Researcher: The binder covers a helix of the LPS-assembly lipoprotein LptE from Comamonas, along with neighbouring strands and loops.

The target is MRKRTLLSLMALAPVVSACGFRLRGVPTFPFSSLYLQAPEGSPLTREVLRHLATAGSALQIVLPPAASSSAQVTLRLLGERRERIVLAKTVSGQVREVELRLTTRFSLVDNEGRIWIEDAELSQKRDMSYSETLALAKDEEEAALYRNMYADMAQQILRRLQAAHPPAGE

The starting minibinder is GAEEARRALARMRRSFEAAIARLRREGHDVDVVEARFEQLRQAFRERPEVDDPATIRRAFFYFLEANLSLYLPEDELEAIVNQ

Predicted starting complex, target first:
Amino acid sequence: MRKRTLLSLMALAPVVSACGFRLRGVPTFPFSSLYLQAPEGSPLTREVLRHLATAGSALQIVLPPAASSSAQVTLRLLGERRERIVLAKTVSGQVREVELRLTTRFSLVDNEGRIWIEDAELSQKRDMSYSETLALAKDEEEAALYRNMYADMAQQILRRLQAAHPPAGE
Amino acid sequence: GAEEARRALARMRRSFEAAIARLRREGHDVDVVEARFEQLRQAFRERPEVDDPATIRRAFFYFLEANLSLYLPEDELEAIVNQ
């Protein structure tokens, strides 16, 4: 008699789980508005904006010309630096392997002046073999590696924002 | 200057309105984005010294990234800005 009742309850459990999964798929933040202060023309800025957009209506991104005072927090992107570090050369001195390094610094301060994240530094690195006979293909590979590093760096920034909080004892 | 800024802002508004109308025909609820666009327009009205068309286009592009990238790919956002 109660077997059909149990099957009905079991069928409802997956639906409840699916609803919870959809809610967990939207990033949440300890604030509902964020002012973005960032360098012009920065690829990192565009990646950060795209990642923040997934919050939809839960997070308003405030941008110039609006005043920073209209947001609960200010994310300050201090720019990005690309470095190309030689890892290996041939006996004739030709480059054979490089490390591509992307570094950024950022801070998060609220509208009361409290520092939530002070001057954080993030880096991403990739190794790439180099060949003069394949120079054009290597230029495209390098560009793709940087695009991937920018995306990963934006994701790191988002995780830091989601975990951010005012300083302890404040 | 002021004349070029006024034309850039008018173009921005028309391009945004066309994009929103399209997204609504596709069944998207974009009322929040439209309200946020009005805030962007108000911010420009409060800052008339911001009169460089390139600055206006860049702010519009970043607005579209922040608000419409869930619905539209990058090349369509660029097309909206360049209309």
């Amino acid at each position: 008699m109660r077997k059909r009742t149990l099957l009905s309850l079991m069928a409802l459990a997956p639906v409840v789980s699916a609803c919870g999964f959809r809610l967990r798929g939207v990033p949440t933040f300890p604030f509902s508005s964020l002012y973005l202060q960032a360098p012009e023309g920065s690829p990192l800025t565009r990646e950060v904006l795209r990642h923040l957009a997934t919050a939809g209506s839960a997070l308003q991104i405030v941008l110039p010309p609006a005043a920073s005072s209209s947001a609960q927090v200010t994310l300050r992107l201090l720019g990005e630096r690309r470095e190309r570090i030689v890892l290996a050369k041939t006996v004739s001195g030709q480059v054979r392997e490089v490390e591509l390094r992307l570094t950024t610094r950022f801070s998060l301060v609220d509208n009361e002046g409290r520092i939530w994240i002070e001057d954080a530094e993030l880096s991403q690195k990739r190794d790439m073999s180099y060949s003069e006979t394949l120079a054009l293909a290597k230029d495209e590979e390098e560009a793709a590696l940087y695009r991937n590093m920018y995306a990963d760096m934006a994701q790191q920034i988002l995780r830091r924002l989601q975990a951010a909080h005012p300083p302890a004892g404040e | 200057g002021a004349e070029e800024a006024r034309r850039a802002l008018a173009r921005m508004r028309r391009s945004f309105e066309a994009a929103i109308a399209r997204l609504r025909r596709e069944g998207h609820d974009v009322d929040v984005v439209e309200a946020r666009f009005e805030q962007l327009r108000q911010a420009f009205r409060e800052r008339p010294e911001v009169d460089d068309p390139a600055t206006i286009r860049r702010a519009f592009f970043y607005f579209l990234e922040a608000n419409l990238s869930l619905y539209l790919p990058e090349d369509e956002l660029e097309a909206i800005v360049n209309q």

Modeller: Its second and third helices supply most contacts. Every structure and binding outcome here comes from calculation rather than experiment.

Researcher: Binder F63 grazes target L63, and S69 grazes target R50 and A53. Is F63Q paired with S69A, or F63->Q/S69->A, predicted to bind worse than the start?

Modeller: Yes, far worse, and no reliable pose emerges. F63 may support the binder's fold, but neither edit is isolated.

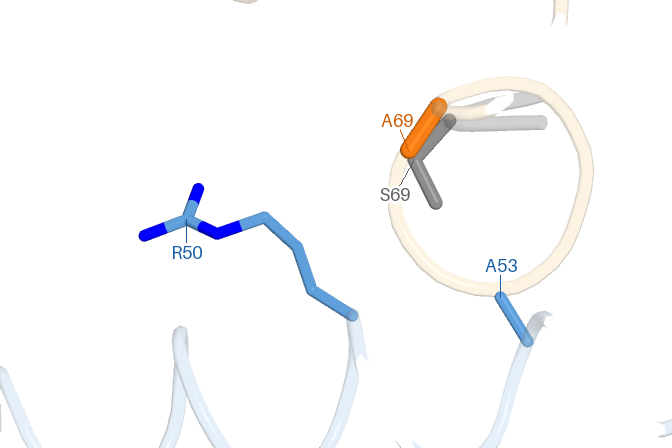
S69->A overlaid on the earlier pose near target R50 and A53, with the old side chain gray, the new orange and target residues blue. Throughout, dashed lines are the polar contacts of just the one model drawn; only those that persist from model to model count as bonds in the text.

Researcher: Binder R47 rests against target P65 and hydrogen-bonds to its backbone, while T55 has no steady contact. Is predicted binding stronger or weaker with R47->N/T55->Y?

Modeller: Stronger, making this the current lead. N47 preserves both contacts with a shorter side chain, and Y55 brushes target P64 and P65. Either could be responsible.

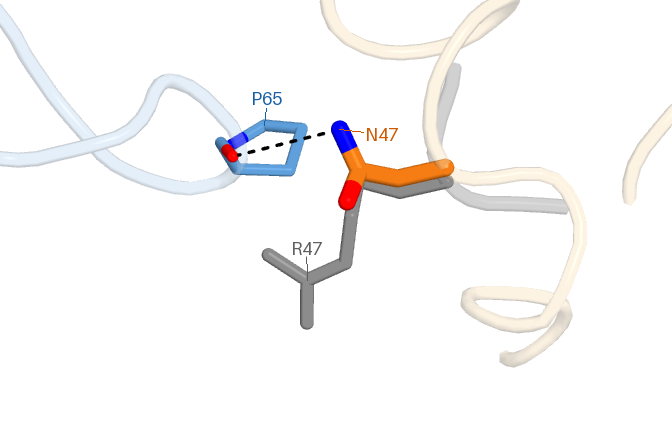
R47->N beside target P65.

Researcher: Binder E65 touches target L49 and forms a salt bridge with R50. Any predicted benefit from E65->D?

Modeller: None, it's a liability. D65 touches both but bridges to target R46 instead. Glutamate's extra reach probably suits this site.

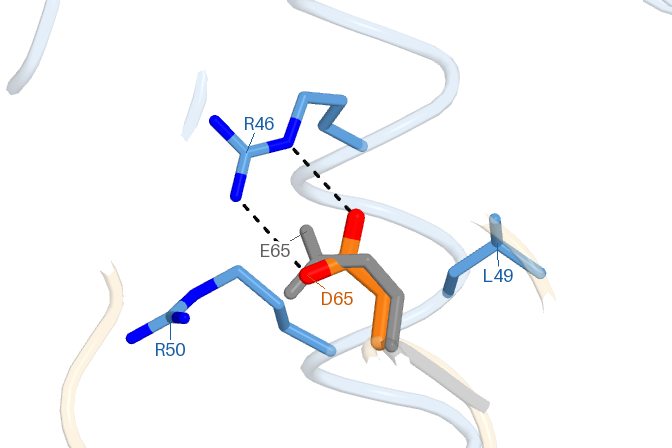
E65->D with target R46, L49 and R50.

Researcher: Binder R58 pairs with the charge of target E40, and F61 lies against target R46. Is R58->T/F61->L predicted to bind worse than the current lead?

Modeller: No, better, and both edits carry forward. T58 loses the salt bridge and L61 only skims R46, while binder E65 shifts from target L49 toward R46. Smaller side chains may give that arginine room.

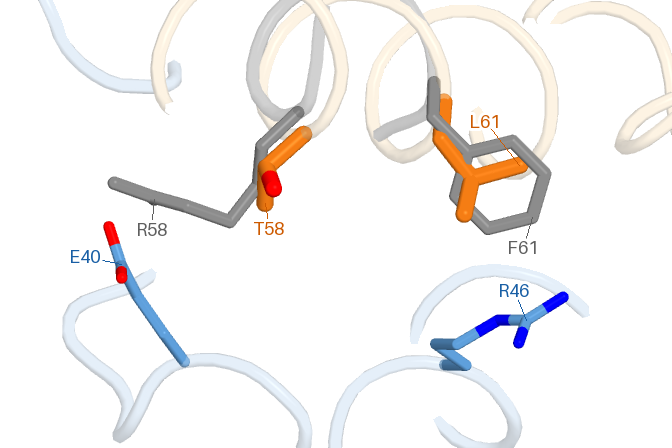
R58->T/F61->L with target E40 and R46.

Researcher: Binder F44 sits against target P65, and Y55 lightly touches target E40, P64 and P65. Does F44->S/Y55->H model as stronger or weaker?

Modeller: Much weaker. H55 hydrogen-bonds to E40, but S44 hardly reaches P65. Losing an aromatic face against proline plausibly contributes.

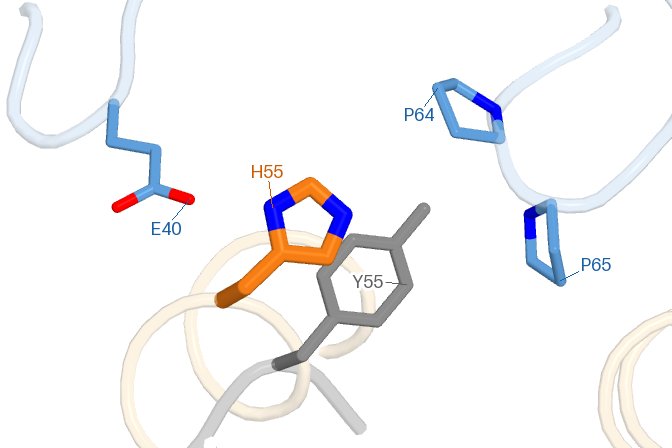
Y55->H with target E40, P64 and P65.

Researcher: Binder Y62 covers target T45, R46 and L49, and E74 bridges to target R46 and R50. Any expected gain from Y62->M/E74->D?

Modeller: None, it's a large setback. M62 touches target L49 and L63, D74 bridges only to R50, and binder E65 loses both its salt bridges. Removing the ring and shortening the acid may each cost something.

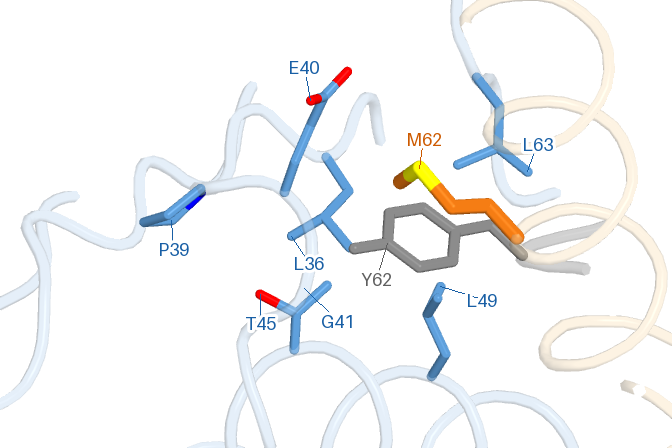
Y62->M amid target L36, P39, E40, G41, T45, L49 and L63.

Researcher: Binder F44 meets target P65, and L61 skims target R46. Is F44->Q/L61->W predicted to fall below the current lead?

Modeller: Yes, far below. W61 leans on R46, but Q44 scarcely touches P65. Again a polar residue at 44 accompanies a large loss, again with a second edit.

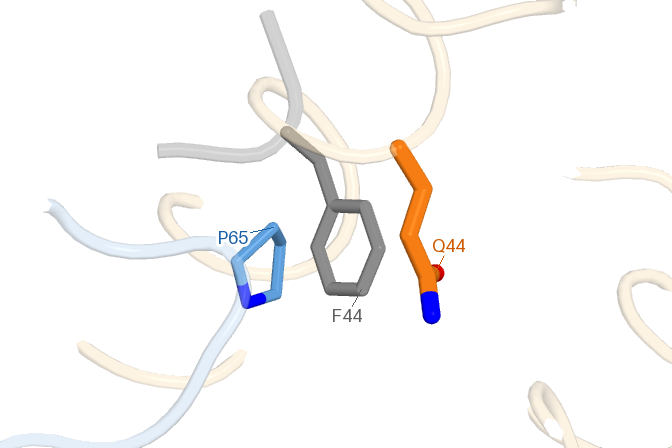
F44->Q beside target P65.

Researcher: Binder A43 contacts target P65 and A66, and S69 now contacts target R50. Is A43->I/S69->P stronger or weaker in the model?

Modeller: Far weaker. I43 keeps its partners and P69 adds target A53, but binder E74 ends up near the like-charged target E47. Proline may distort the helix, or isoleucine may crowd the target loop.

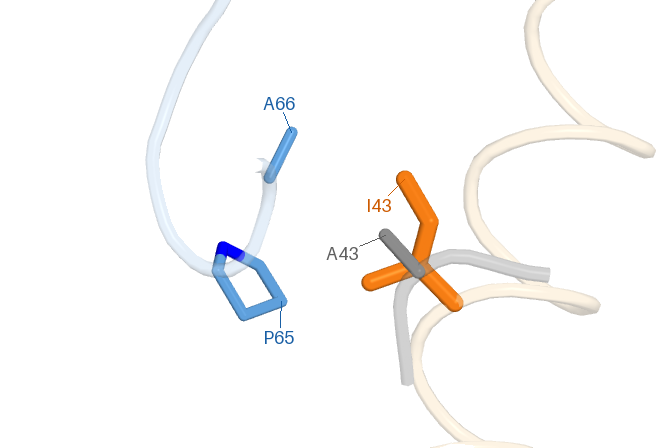
A43->I with target P65 and A66.

Researcher: Binder E65 and E74 each bridge to target R46 and R50. Any predicted benefit from E65->N/E74->T?

Modeller: None, it does great harm. N65 touches target L49 and R50, and T74 hydrogen-bonds to R50, but their salt bridges vanish, as does binder E78's to R46. Neutral groups seem poor substitutes beside these arginines.

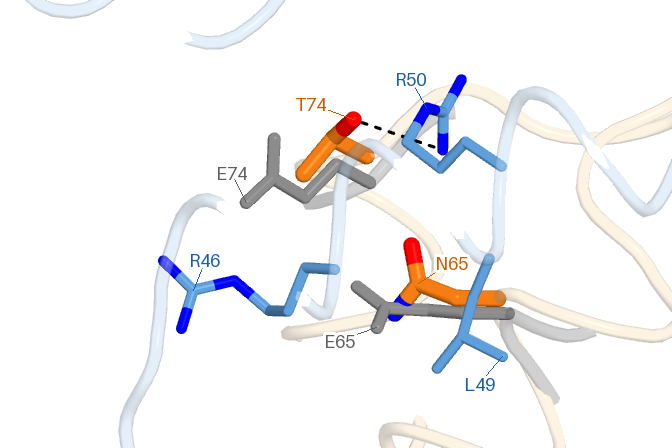
E65->N/E74->T with target R46, L49 and R50.

Researcher: Take E74->L alone, at the glutamate bridging those two target arginines. Is predicted binding worse than the current lead's?

Modeller: Yes, worse. Leucine rests on R46 but cannot pair with its charge. This single edit suggests the acid itself matters.

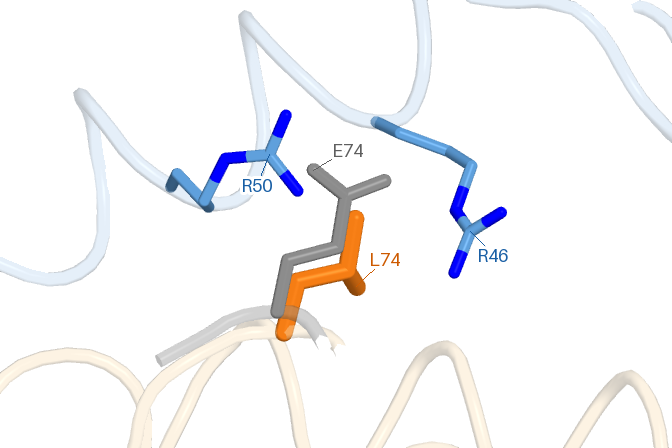
E74->L with target R46 and R50.

Researcher: Binder V32 touches target S57, and L70 touches target A53 and T54. Should we expect stronger or weaker binding from V32->A/L70->P?

Modeller: Neither, about equal, so the current lead stays. A32 loses contact, P70 keeps only A53, and binder R36 loses its hydrogen bonds to the target backbone. This edge appears tolerant.

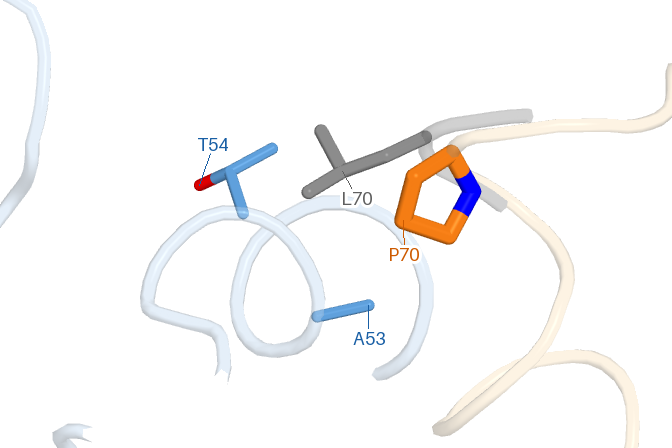
L70->P with target A53 and T54.

Researcher: Binder L61 only grazes target R46. Any modelled benefit from L61->W by itself?

Modeller: No, it's a drawback. W61 makes fuller contact with R46, but its bulk may shift the binder. The loss is smaller than with F44->Q included, which suggests F44 matters too.

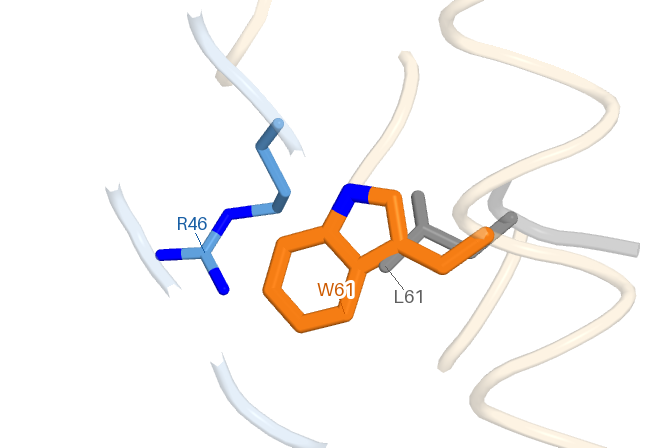
L61->W beside target R46.

Researcher: Binder A59 just reaches target P64. Is A59->M predicted to bind worse than the current lead?

Modeller: No, better, and it becomes the current lead. M59 settles against P64, its flexible nonpolar chain probably filling spare space. Binder Y55 and T58 also rest on target E40, and Y62 hydrogen-bonds to target P39's backbone.

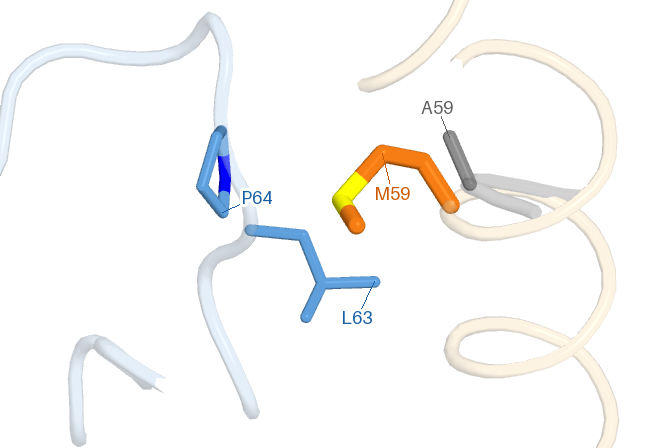
A59->M with target L63 and P64.

Researcher: Binder Q39 hydrogen-bonds to target Q60. Y62 has that backbone bond and covers target T45, R46, L49 and L63. Is Q39->T/Y62->W predicted to be stronger or weaker?

Modeller: Neither, so it isn't kept. Both hydrogen bonds go, but W62 spreads across target L36, A38, P39, T45, L49 and L63. Its broader ring may compensate.

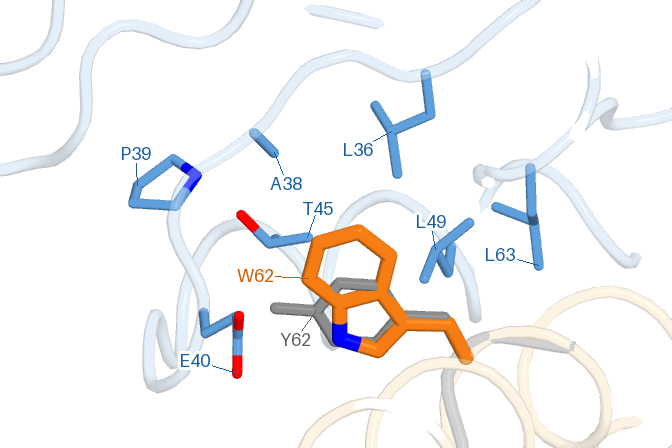
Y62->W amid target L36, A38, P39, E40, T45, L49 and L63.

Researcher: Binder R36 hydrogen-bonds to the backbone of target G56, S57 and L59, and lies against Q60. Any computed benefit from R36->H?

Modeller: No benefit, no harm, and the current lead stands. H36 keeps only the Q60 contact. Those bonds apparently add little, so their loss in other variants is a poor explanation for the setbacks.

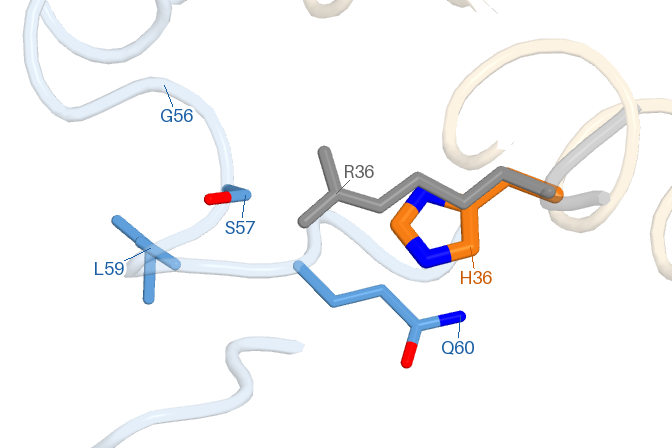
R36->H with target G56, S57, L59 and Q60.

Researcher: Binder L61 now rests on target R46, and F63 brushes target L63. Is L61->Q/F63->L predicted to be worse?

Modeller: Yes, much worse. Q61 has no steady contact, while the new leucine grazes target L49 and L63. Both variants replacing F63 fare badly, hinting at a structural role, though neither isolates it.

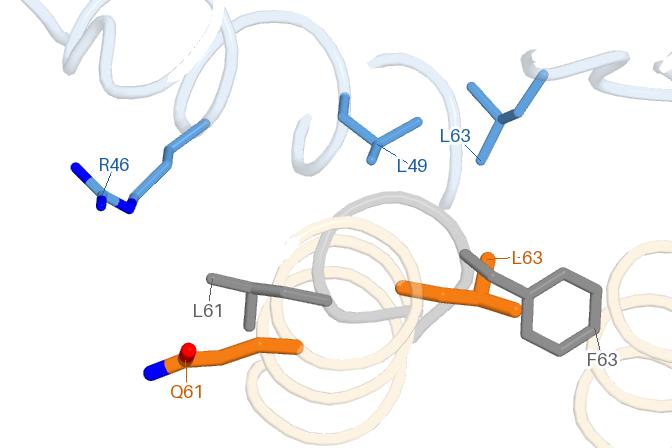
L61->Q/F63->L with target R46, L49 and L63.

Researcher: Which design is best overall?

Modeller: The one carrying R47->N/T55->Y/R58->T/A59->M/F61->L. It is predicted to bind far better than the start, with a confidently modelled interface.

Its sequence is GAEEARRALARMRRSFEAAIARLRREGHDVDVVEARFEQLRQAFRENPEVDDPAYIRTMFLYFLEANLSLYLPEDELEAIVNQ

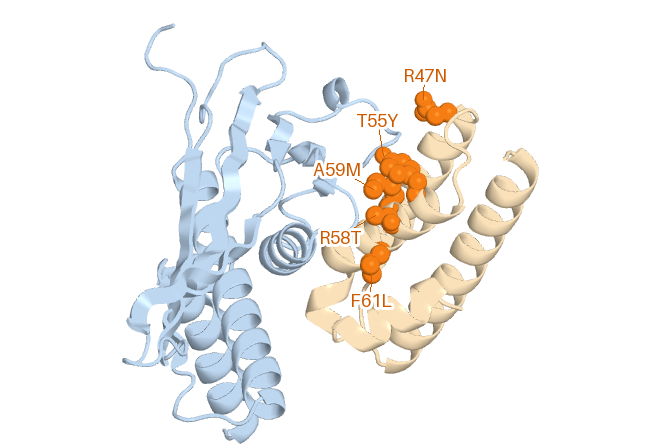
The final complex, with the target pale blue, the binder pale orange and side chains changed from the start as orange spheres.

Researcher: What does this target want from a binder?

Modeller: The predictions favor glutamates at binder 65 and 74, facing target R46 and R50, with E78 also pairing with R46. They favor nonpolar cover for the target's prolines, with binder M59 on P64 and probably F44 on P65, and a large aromatic at binder 62 over target T45, L49 and L63. Leucine suits binder 61, while N47, Y55 and T58 have support only from paired edits. Binder 32, 36, 39 and 70 look more forgiving.

The predictions argue against shortening E65, neutralizing E74 or putting tryptophan at 61. Less certainly, they discourage polar residues at 44 or 61, replacing F63, and combining isoleucine at 43 with proline at 69.